# A minibinder for a YdhG-like domain

A tyrosine stands on one strand of the target, a YdhG-like domain-containing protein from Megamonas, offering a binder both an aromatic ring and a hydroxyl group. Leucine and isoleucine side chains lie nearby, along with polar and charged loops.

Target sequence: MKELIIKEVNYFKEEVKIKYEEGTSKKTLSEEEPPRDELIEILKNLNAVGSRLLKYPFSIKDRIVVTGAKFIYKNNCLKYVILKGFYKLDGNLIPQNFPKRLYNSNCILDYTDDEMILINQLLSEARKYIYGERKQVLLPHINETINTQPAKQNISMIN

Starting binder, 65 residues: MKYKLAGYDEVYDTADEVIAAYQKLVAEGIDPNVIVIKQLDEDGNPIGLNLTYKQFLQFIKPLEQ

Predicted structure:
Amino acid sequence: MKELIIKEVNYFKEEVKIKYEEGTSKKTLSEEEPPRDELIEILKNLNAVGSRLLKYPFSIKDRIVVTGAKFIYKNNCLKYVILKGFYKLDGNLIPQNFPKRLYNSNCILDYTDDEMILINQLLSEARKYIYGERKQVLLPHINETINTQPAKQNISMIN
Amino acid sequence: MKYKLAGYDEVYDTADEVIAAYQKLVAEGIDPNVIVIKQLDEDGNPIGLNLTYKQFLQFIKPLEQ
């Protein structure tokens, strides 16, 4: 199995964007096919993490919409996580700046254990999306034509 | 929660101070469309939102009791 290093994940306006490295190659995936519901649920749970990191008072804590995160590695270890998202203001979304926070430190952790689990689950869902896992459809509309995944990067041209 | 106007050093603790500072700049002829209100943390570092004046007024409404 090839090693994937996820650098950034974002889901906004029905588009999944994932920046990652595979071996020495830097890659960006941008697709509109819906992700698994688990990705969406993880992002919803990260809203509360974002509000906590910003120290927003209760009257506005529900205004945060996390759409993704950036991941910064040092010595092949995830060191910092920066959430990405918006603030809901009167029916509009305004870009929200989140602080860069230590994910892995030998002194002080900026994330709780439960929050680190969410971040790991986000990374896992990003890998699943790269490997072609998508939202499951329970109605008769058929997605079997996509099971021959055309874009494992020039499959017809490799070997 | 603290605020500043982009390009100016003064830091404000209250919305009323920000409104007064904005109005003073406009009265001095600064184009209102270039005035940006930045949100700061308790240490004065810029985090949070970058707001126009209209957005700032909307942002502070739910913070008032």
């Amino acid at each position: 199995m090839k090693e994937l290093i996820i650098k950034e994940v974002n889901y906004f306006k029905e588009e999944v964007k994932i920046k990652y490295e595979e071996g020495t190659s830097k890659k960006t995936l941008s697709e509109e096919e819906p992700p698994r519901d688990e990705l969406i649920e993880i992002l919803k749970n990260l809203n509360a993490v974002g509000s906590r990191l910003l120290k927003y008072p209760f009257s506005i804590k529900d205004r945060i919409v996390v759409t993704g995160a950036k991941f910064i590695y040092k010595n092949n270890c995830l060191k910092y996580v920066i959430l990405k998202g918006f603030y809901k203001l009167d029916g509009n979304l305004i870009p929200q700046n989140f602080p860069k926070r230590l994910y892995n430190s030998n002194c002080i952790l900026d994330y709780t254990d439960d929050e680190m689990i969410l971040i790991n689950q986000l990374l896992s869902e990003a890998r699943k999306y790269i490997y072609g896992e998508r939202k499951q459809v329970l109605l008769p509309h058929i997605n079997e034509t996509i099971n021959t995944q055309p874009a494992k990067q020039n499959i017809s041209m490799i070997n | 929660m603290k605020y500043k106007l982009a390009g100016y050093d003064e830091v404000y603790d209250t919305a009323d101070e920000v409104i007064a500072a904005y109005q003073k700049l406009v009265a001095e002829g600064i184009d209102p469309n270039v005035i940006v209100i930045k949100q700061l943390d308790e240490d004065g570092n810029p985090i949070g939102l970058n707001l126009t004046y209209k957005q700032f007024l909307q942002f502070i409404k739910p913070l008032e009791q």

All structures and binding outcomes here are a model's computed estimates, and none has been measured. Each candidate is made from the running best, initially the starting binder, and compared with it.

## The binder's strands

The first candidate changes L to A at position 49, where the leucine rests against target Y87 and Q96. Predicted binding is far worse than that of the running best, and the model cannot place the binder reliably. Alanine is probably too short to cover the tyrosine ring.

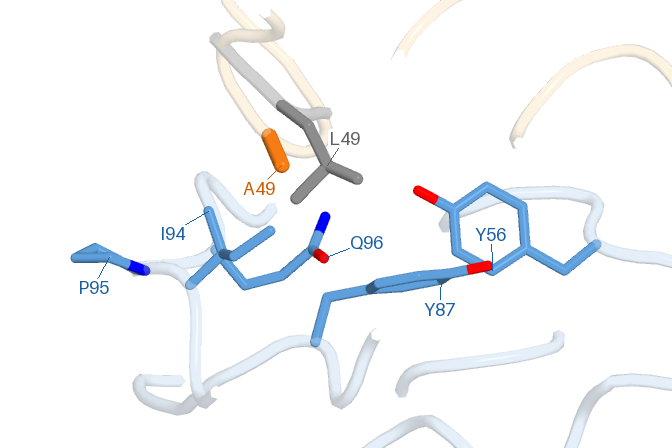
L to A at position 49 near target Y87, I94 and Q96, with the old side chain gray, the new one orange and target residues blue. The close-ups each come from a single predicted structure, whose polar contacts are dashed; the description keeps to bonds found in a majority of the models.

The next substitution is Q to Y at position 39, a strand residue that only grazes target Y56. It hurts predicted binding, and no dependable complex emerges. A bulky ring may fit poorly here.

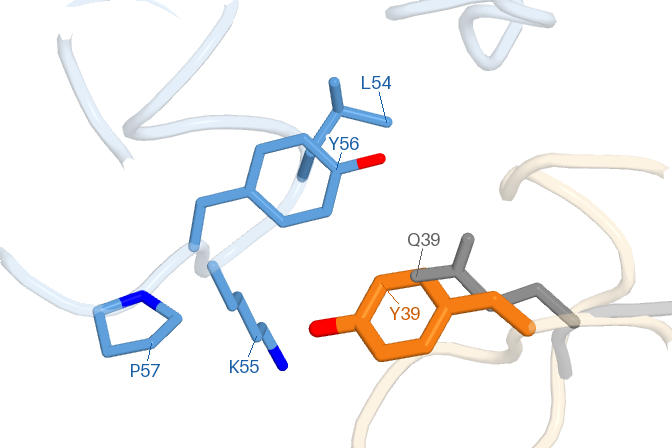
Q to Y at position 39, with target L54, K55, Y56 and P57.

Introducing Q to G at position 39 removes the side chain beside target Y56 altogether. This is expected to lower binding sharply, and the binder's placement is again uncertain. So light a contact hardly explains the loss, but glycine's flexibility may weaken the strand.

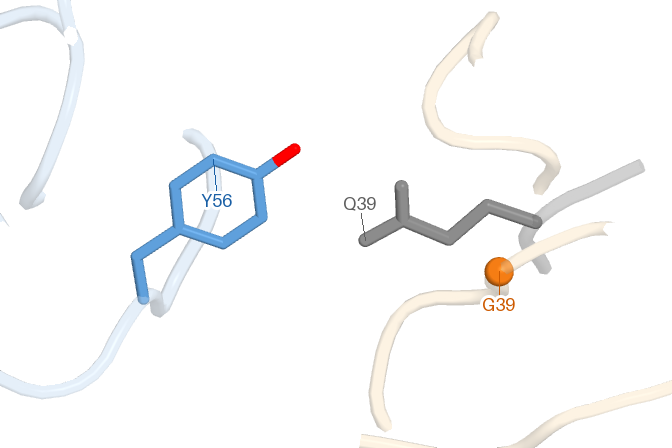
Q to G at position 39, with target Y56.

## The second helix and neighboring strands

One candidate pairs I to A at position 47, which brushes target N97, with F to Y at position 59, a helix residue lying against target I60 and Y87. It is predicted to bind far more weakly and has no reliable placement. Burying a hydroxyl could be costly, as could shortening the isoleucine; the effects cannot be separated.

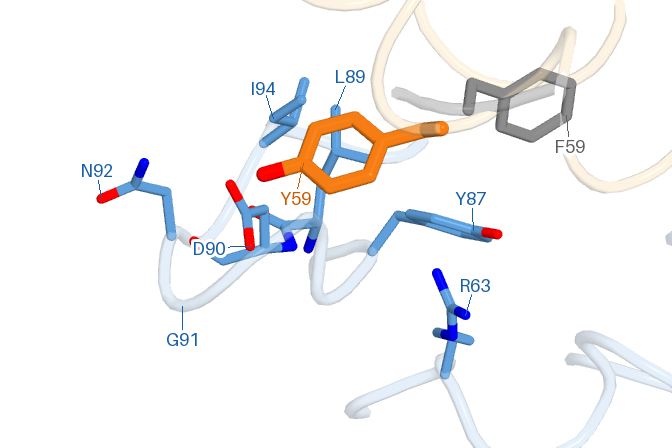
F to Y at position 59, laid onto the earlier pose, with target Y87, L89 and I94.

Another combines G to D at position 48 with F to M at position 59. The loop glycine hydrogen-bonds through its backbone to target N97, while the phenylalanine meets I60 and Y87. The prediction is that binding is far down, with no trustworthy complex. Aspartate may distort the loop, or methionine may replace the flat ring poorly.

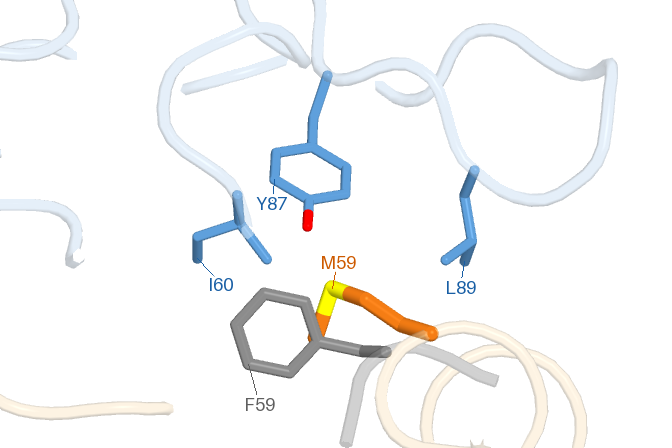
F to M at position 59, laid onto the earlier pose, with target I60, Y87 and L89.

Next come Q to D at position 39, beside target Y56, and P to E at position 62. This helix proline touches target I60 and R63, and its backbone hydrogen-bonds to S59. Predicted binding is on par with the running best, and neither substitution is kept. Binder E62 retains the S59 bond, forms a salt bridge with target R63 and hydrogen-bonds to Y87. However, binder D39 finds no steady partner and Q58 loses its hydrogen bond to target D90, so gains and losses may cancel.

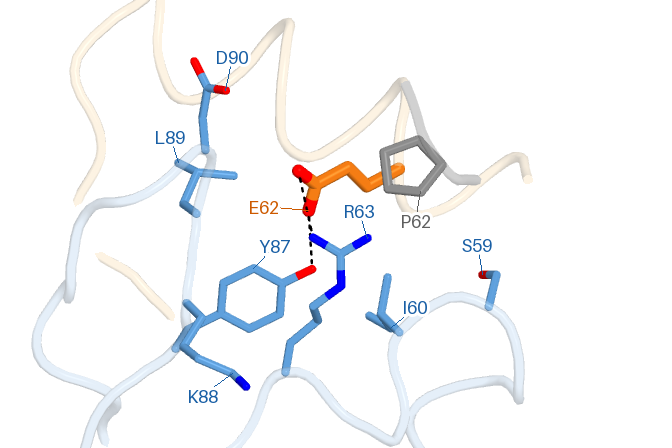
P to E at position 62, with target S59, I60, R63 and Y87.

The substitution K to N at position 38 alters a strand residue with no lasting target contact. It helps predicted binding, and this candidate becomes the running best. The asparagine makes no steady contact either, so the effect is probably indirect. Binder D43 gains a salt bridge with target K55, and binder I47 reaches Y56 and bonds through its backbone to Q96, although G48 loosens its hold on N97.

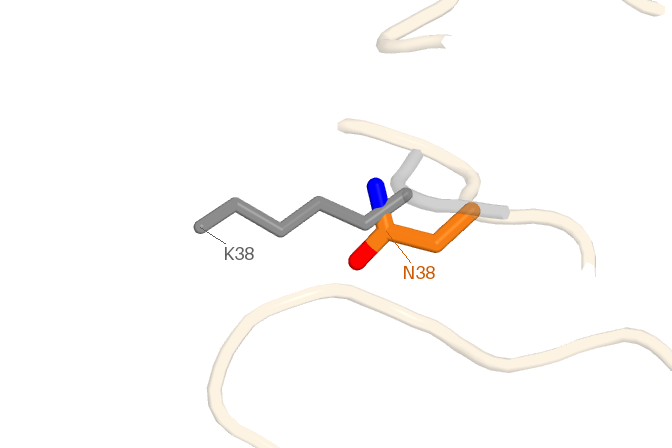
K to N at position 38, with no target residue close enough to draw.

The following candidate carries G to K at position 48, P to R at position 62 and L to R at position 63. The glycine pairs with the backbone of target N97, the proline bonds to S59, and both proline and leucine touch I60. These changes are expected to lower binding greatly, and the model finds no convincing arrangement. Repulsion from target R63 is plausible, though losing the glycine could also be responsible.

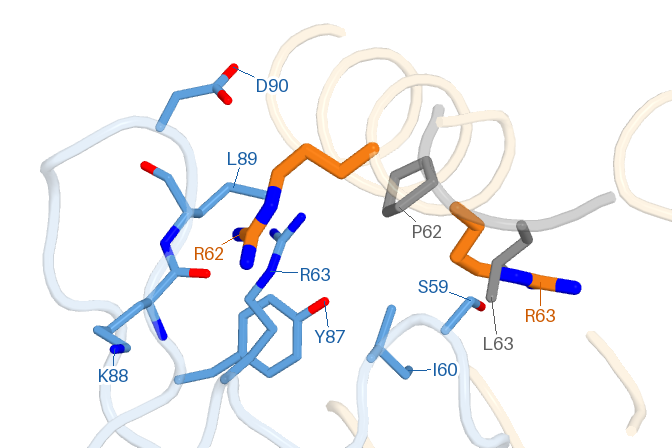
P to R at position 62 and L to R at position 63, laid onto the earlier pose, with target S59, I60 and R63.

Now D to A at position 41, Q to M at position 55 and L to V at position 63 are made together. The old residues touch target K55, L89 and I60, respectively. This binder is predicted to bind far more weakly, with its position unresolved. Valine is shorter than leucine and less suited to a helix, but no single cause is isolated.

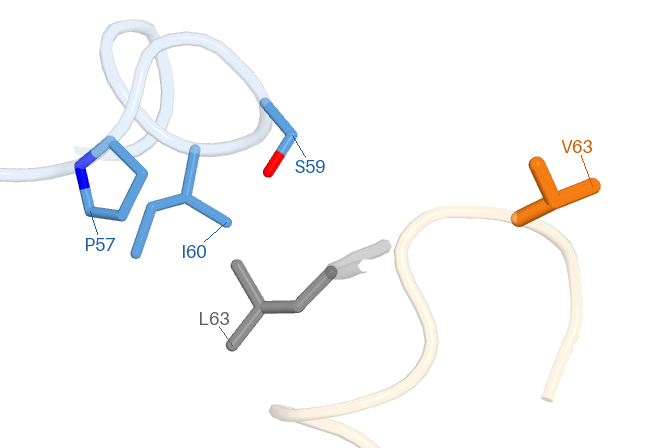
L to V at position 63, laid onto the earlier pose, with target P57, S59 and I60.

Another candidate joins I to L at position 47, Q to L at position 55 and L to Q at position 63. The isoleucine contacts target Y56 and Q96, the glutamine L89, and the leucine I60. Computed binding is far down, and the complex is poorly defined. A polar amide beside hydrophobic I60 is one possible cause among several.

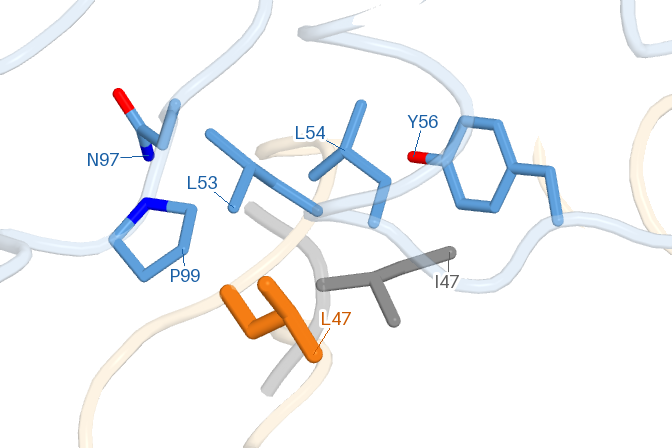
I to L at position 47, with target L54, Y56, N97 and P99.

The substitution P to E at position 62 returns, with Y to F at position 3 and E to D at position 42. Of the old residues, only the proline steadily engages the target, at S59 and I60. Predicted binding is better than that of the running best, and all three are carried forward. Binder E62 again pairs with target R63 and Y87, while F3 and D42 make no steady contact. Binder I47 moves from Y56 to P99, Q39 bonds to Y56, and the D43 salt bridge disappears. Charge pairing probably contributes, though the credit belongs to the set.

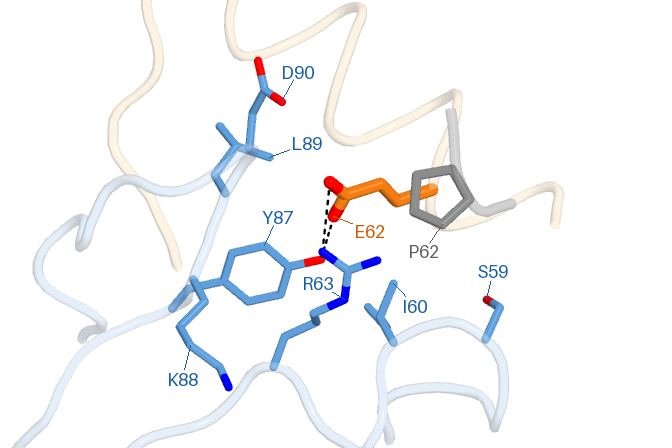
P to E at position 62, with target S59, I60, R63 and Y87.

The next pair is G to P at position 48, which bonds to target N97, and F to Y at position 59, which meets I60 and Y87. It badly hurts predicted binding and leaves the binding mode uncertain. Proline lacks a backbone NH to donate and restricts the loop, while the tyrosine's hydroxyl may also be unwelcome.

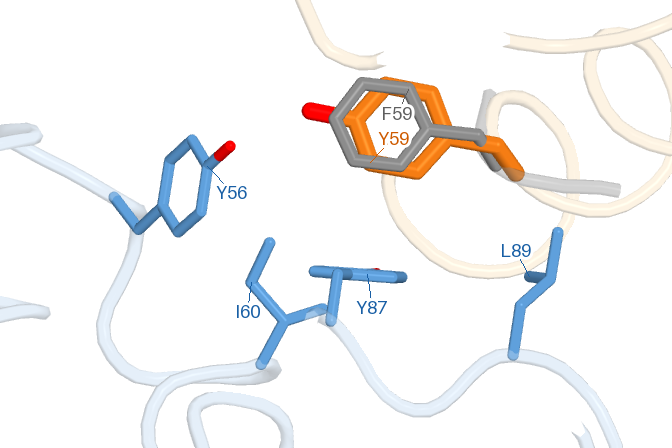
F to Y at position 59, with target Y56, I60, Y87 and L89.

Here Q to D at position 39 accompanies Q to K at position 58. The first glutamine hydrogen-bonds to target Y56, and the second lies along L89 and D90. Introducing both is expected to raise binding, and they enter the running best. Binder D39 forms a salt bridge with target R101, and K58 forms one with D90 while still touching L89. Binder N38 now engages L54 and Y56. Complementary charges are the likely advantage, although neither substitution is tested alone.

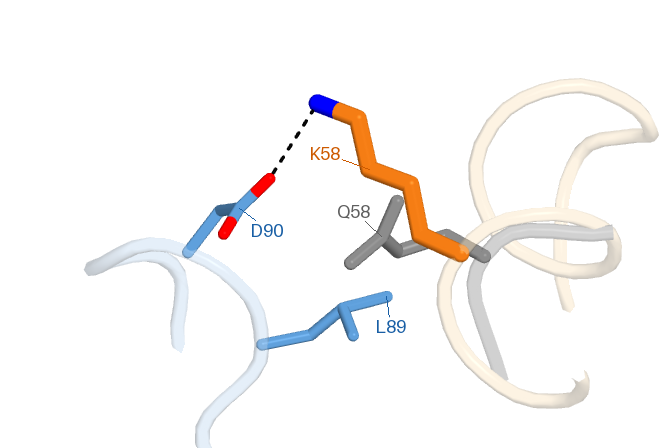
Q to K at position 58, with target L89 and D90.

## The third and fourth strands and nearby loops

The substitution I to L at position 47 is now made alone, where the isoleucine lies across target N97, F98 and P99. This binder is predicted to bind more weakly. The leucine turns to Y56 and bonds through its backbone to Q96, while binder N38 loses its contacts with L54 and Y56. Moving the side chain's branch point apparently rearranges this edge of the interface.

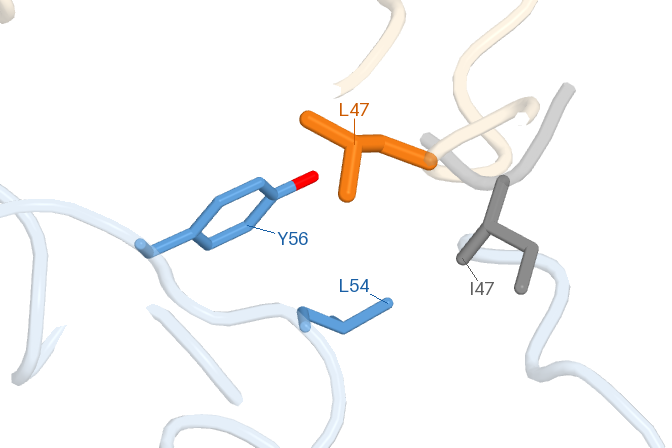
I to L at position 47, with the old binder laid onto the new pose and target L54 and Y56 shown.

The next candidate has L to F at position 51, a strand residue resting on target I94. Predicted binding is far down, and the model settles on no reliable complex. The rigid ring may be too large for the space.

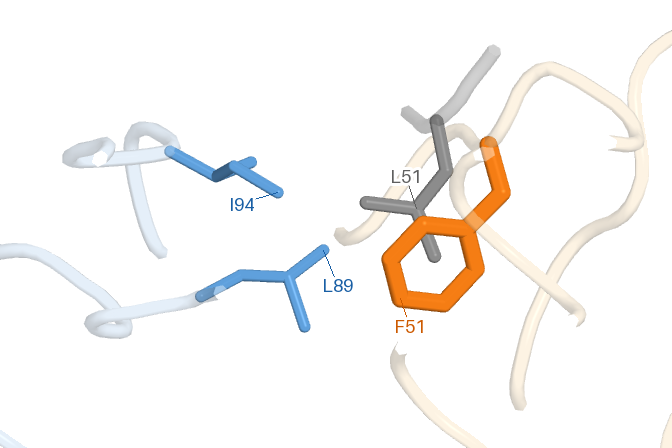
L to F at position 51, with target L89 and I94.

The substitution I to K at position 30 affects a loop residue with no steady target contact. Predicted binding is better, making this the running best. The lysine also stays clear of the target, and binder G48 loses a backbone hydrogen bond to Q96. The contacts do not explain the gain.

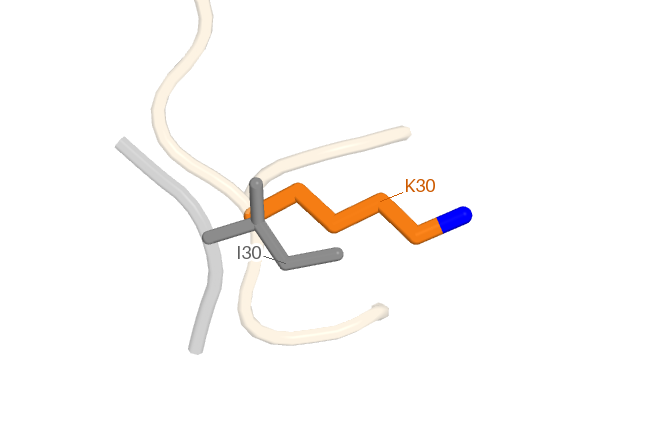
I to K at position 30, with no target residue close enough to draw.

With L to A at position 51, the side chain against target I94 is cut short. This greatly hurts predicted binding. Alanine makes no lasting contact; binder Q55 reaches I94 instead, while L63 loses its backbone bond to S59. The helix seems to shift without making up for the missing leucine.

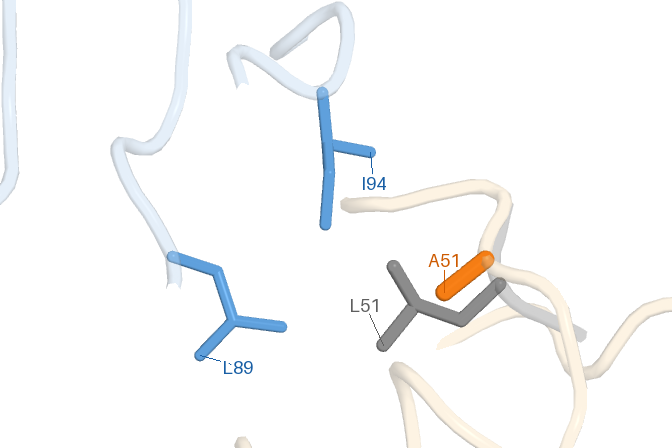
L to A at position 51, with target L89 and I94.

Introducing L to V at position 51 trims the same side chain beside target I94 less severely. It is expected to lower binding greatly. Valine still touches I94, but binder M1 and N38 lose Y56, and N38 also loses L54. Since larger and smaller replacements all fare poorly, leucine's particular shape probably helps seat the binder.

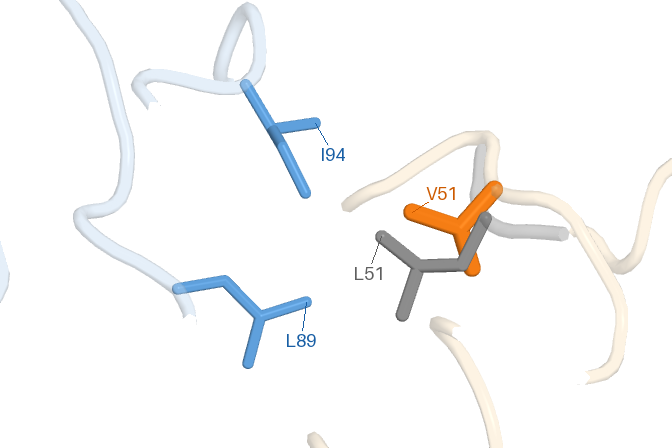
L to V at position 51, with target L89 and I94.

A further candidate combines M to R at position 1, which touches target Y56, with I to M at position 47, which spans N97, F98 and P99. It is predicted to bind far more weakly. Binder M47 keeps those partners, while R1 trades Y56 for a hydrogen bond to the backbone of target K55. Either lost packing on Y56 or methionine's greater flexibility could be responsible.

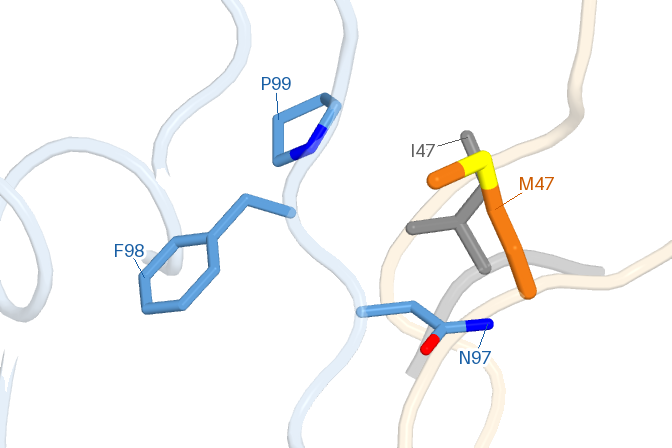
I to M at position 47, with target N97, F98 and P99.

## What the target asks of a binder

The overall best is the candidate that adds K30, and it also carries F3, N38, D39, D42, K58 and E62. Its interface is modelled with confidence, and its predicted binding is far better than that of the starting binder.

Final sequence: MKFKLAGYDEVYDTADEVIAAYQKLVAEGKDPNVIVINDLDDDGNPIGLNLTYKQFLKFIKELEQ

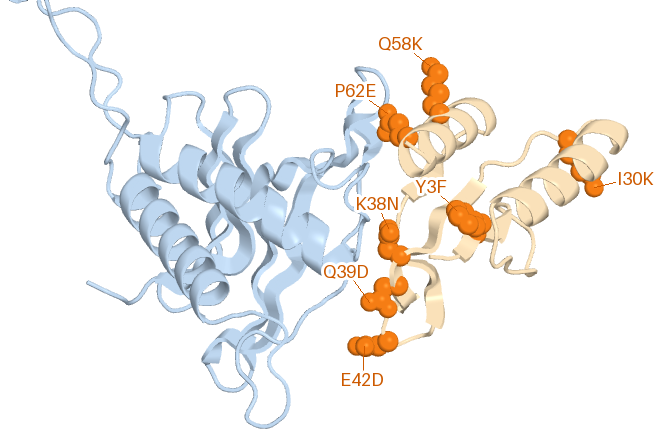
The final complex, with the target pale blue, the binder pale orange and side chains that differ from the start as orange spheres.

The predictions favor a closely fitted hydrophobic center. Single substitutions support binder L49 against target Y87 and Q96, L51 against I94, and I47 across N97 to P99. Binder F59 and L63 against target I60, Q55 against L89, and G48 at the backbone of N97 also seem worth keeping, though they are changed only in combinations.

Around this center, the predictions favor complementary charge: acidic binder residues at 39, 42 and 62 facing target R101, K100 and R63, and a lysine at 58 facing D90. These arrive in groups, so their individual worth is uncertain. Asparagine at 38, which ends up against target L54 and Y56, and lysine at 30, away from the interface, are each favored alone.

The predictions argue against resizing the leucine at 51, shortening the one at 49, swapping I47 for leucine, or placing glycine or tyrosine at 39. More tentatively, they discourage any side chain at 48 and positive charge near target R63.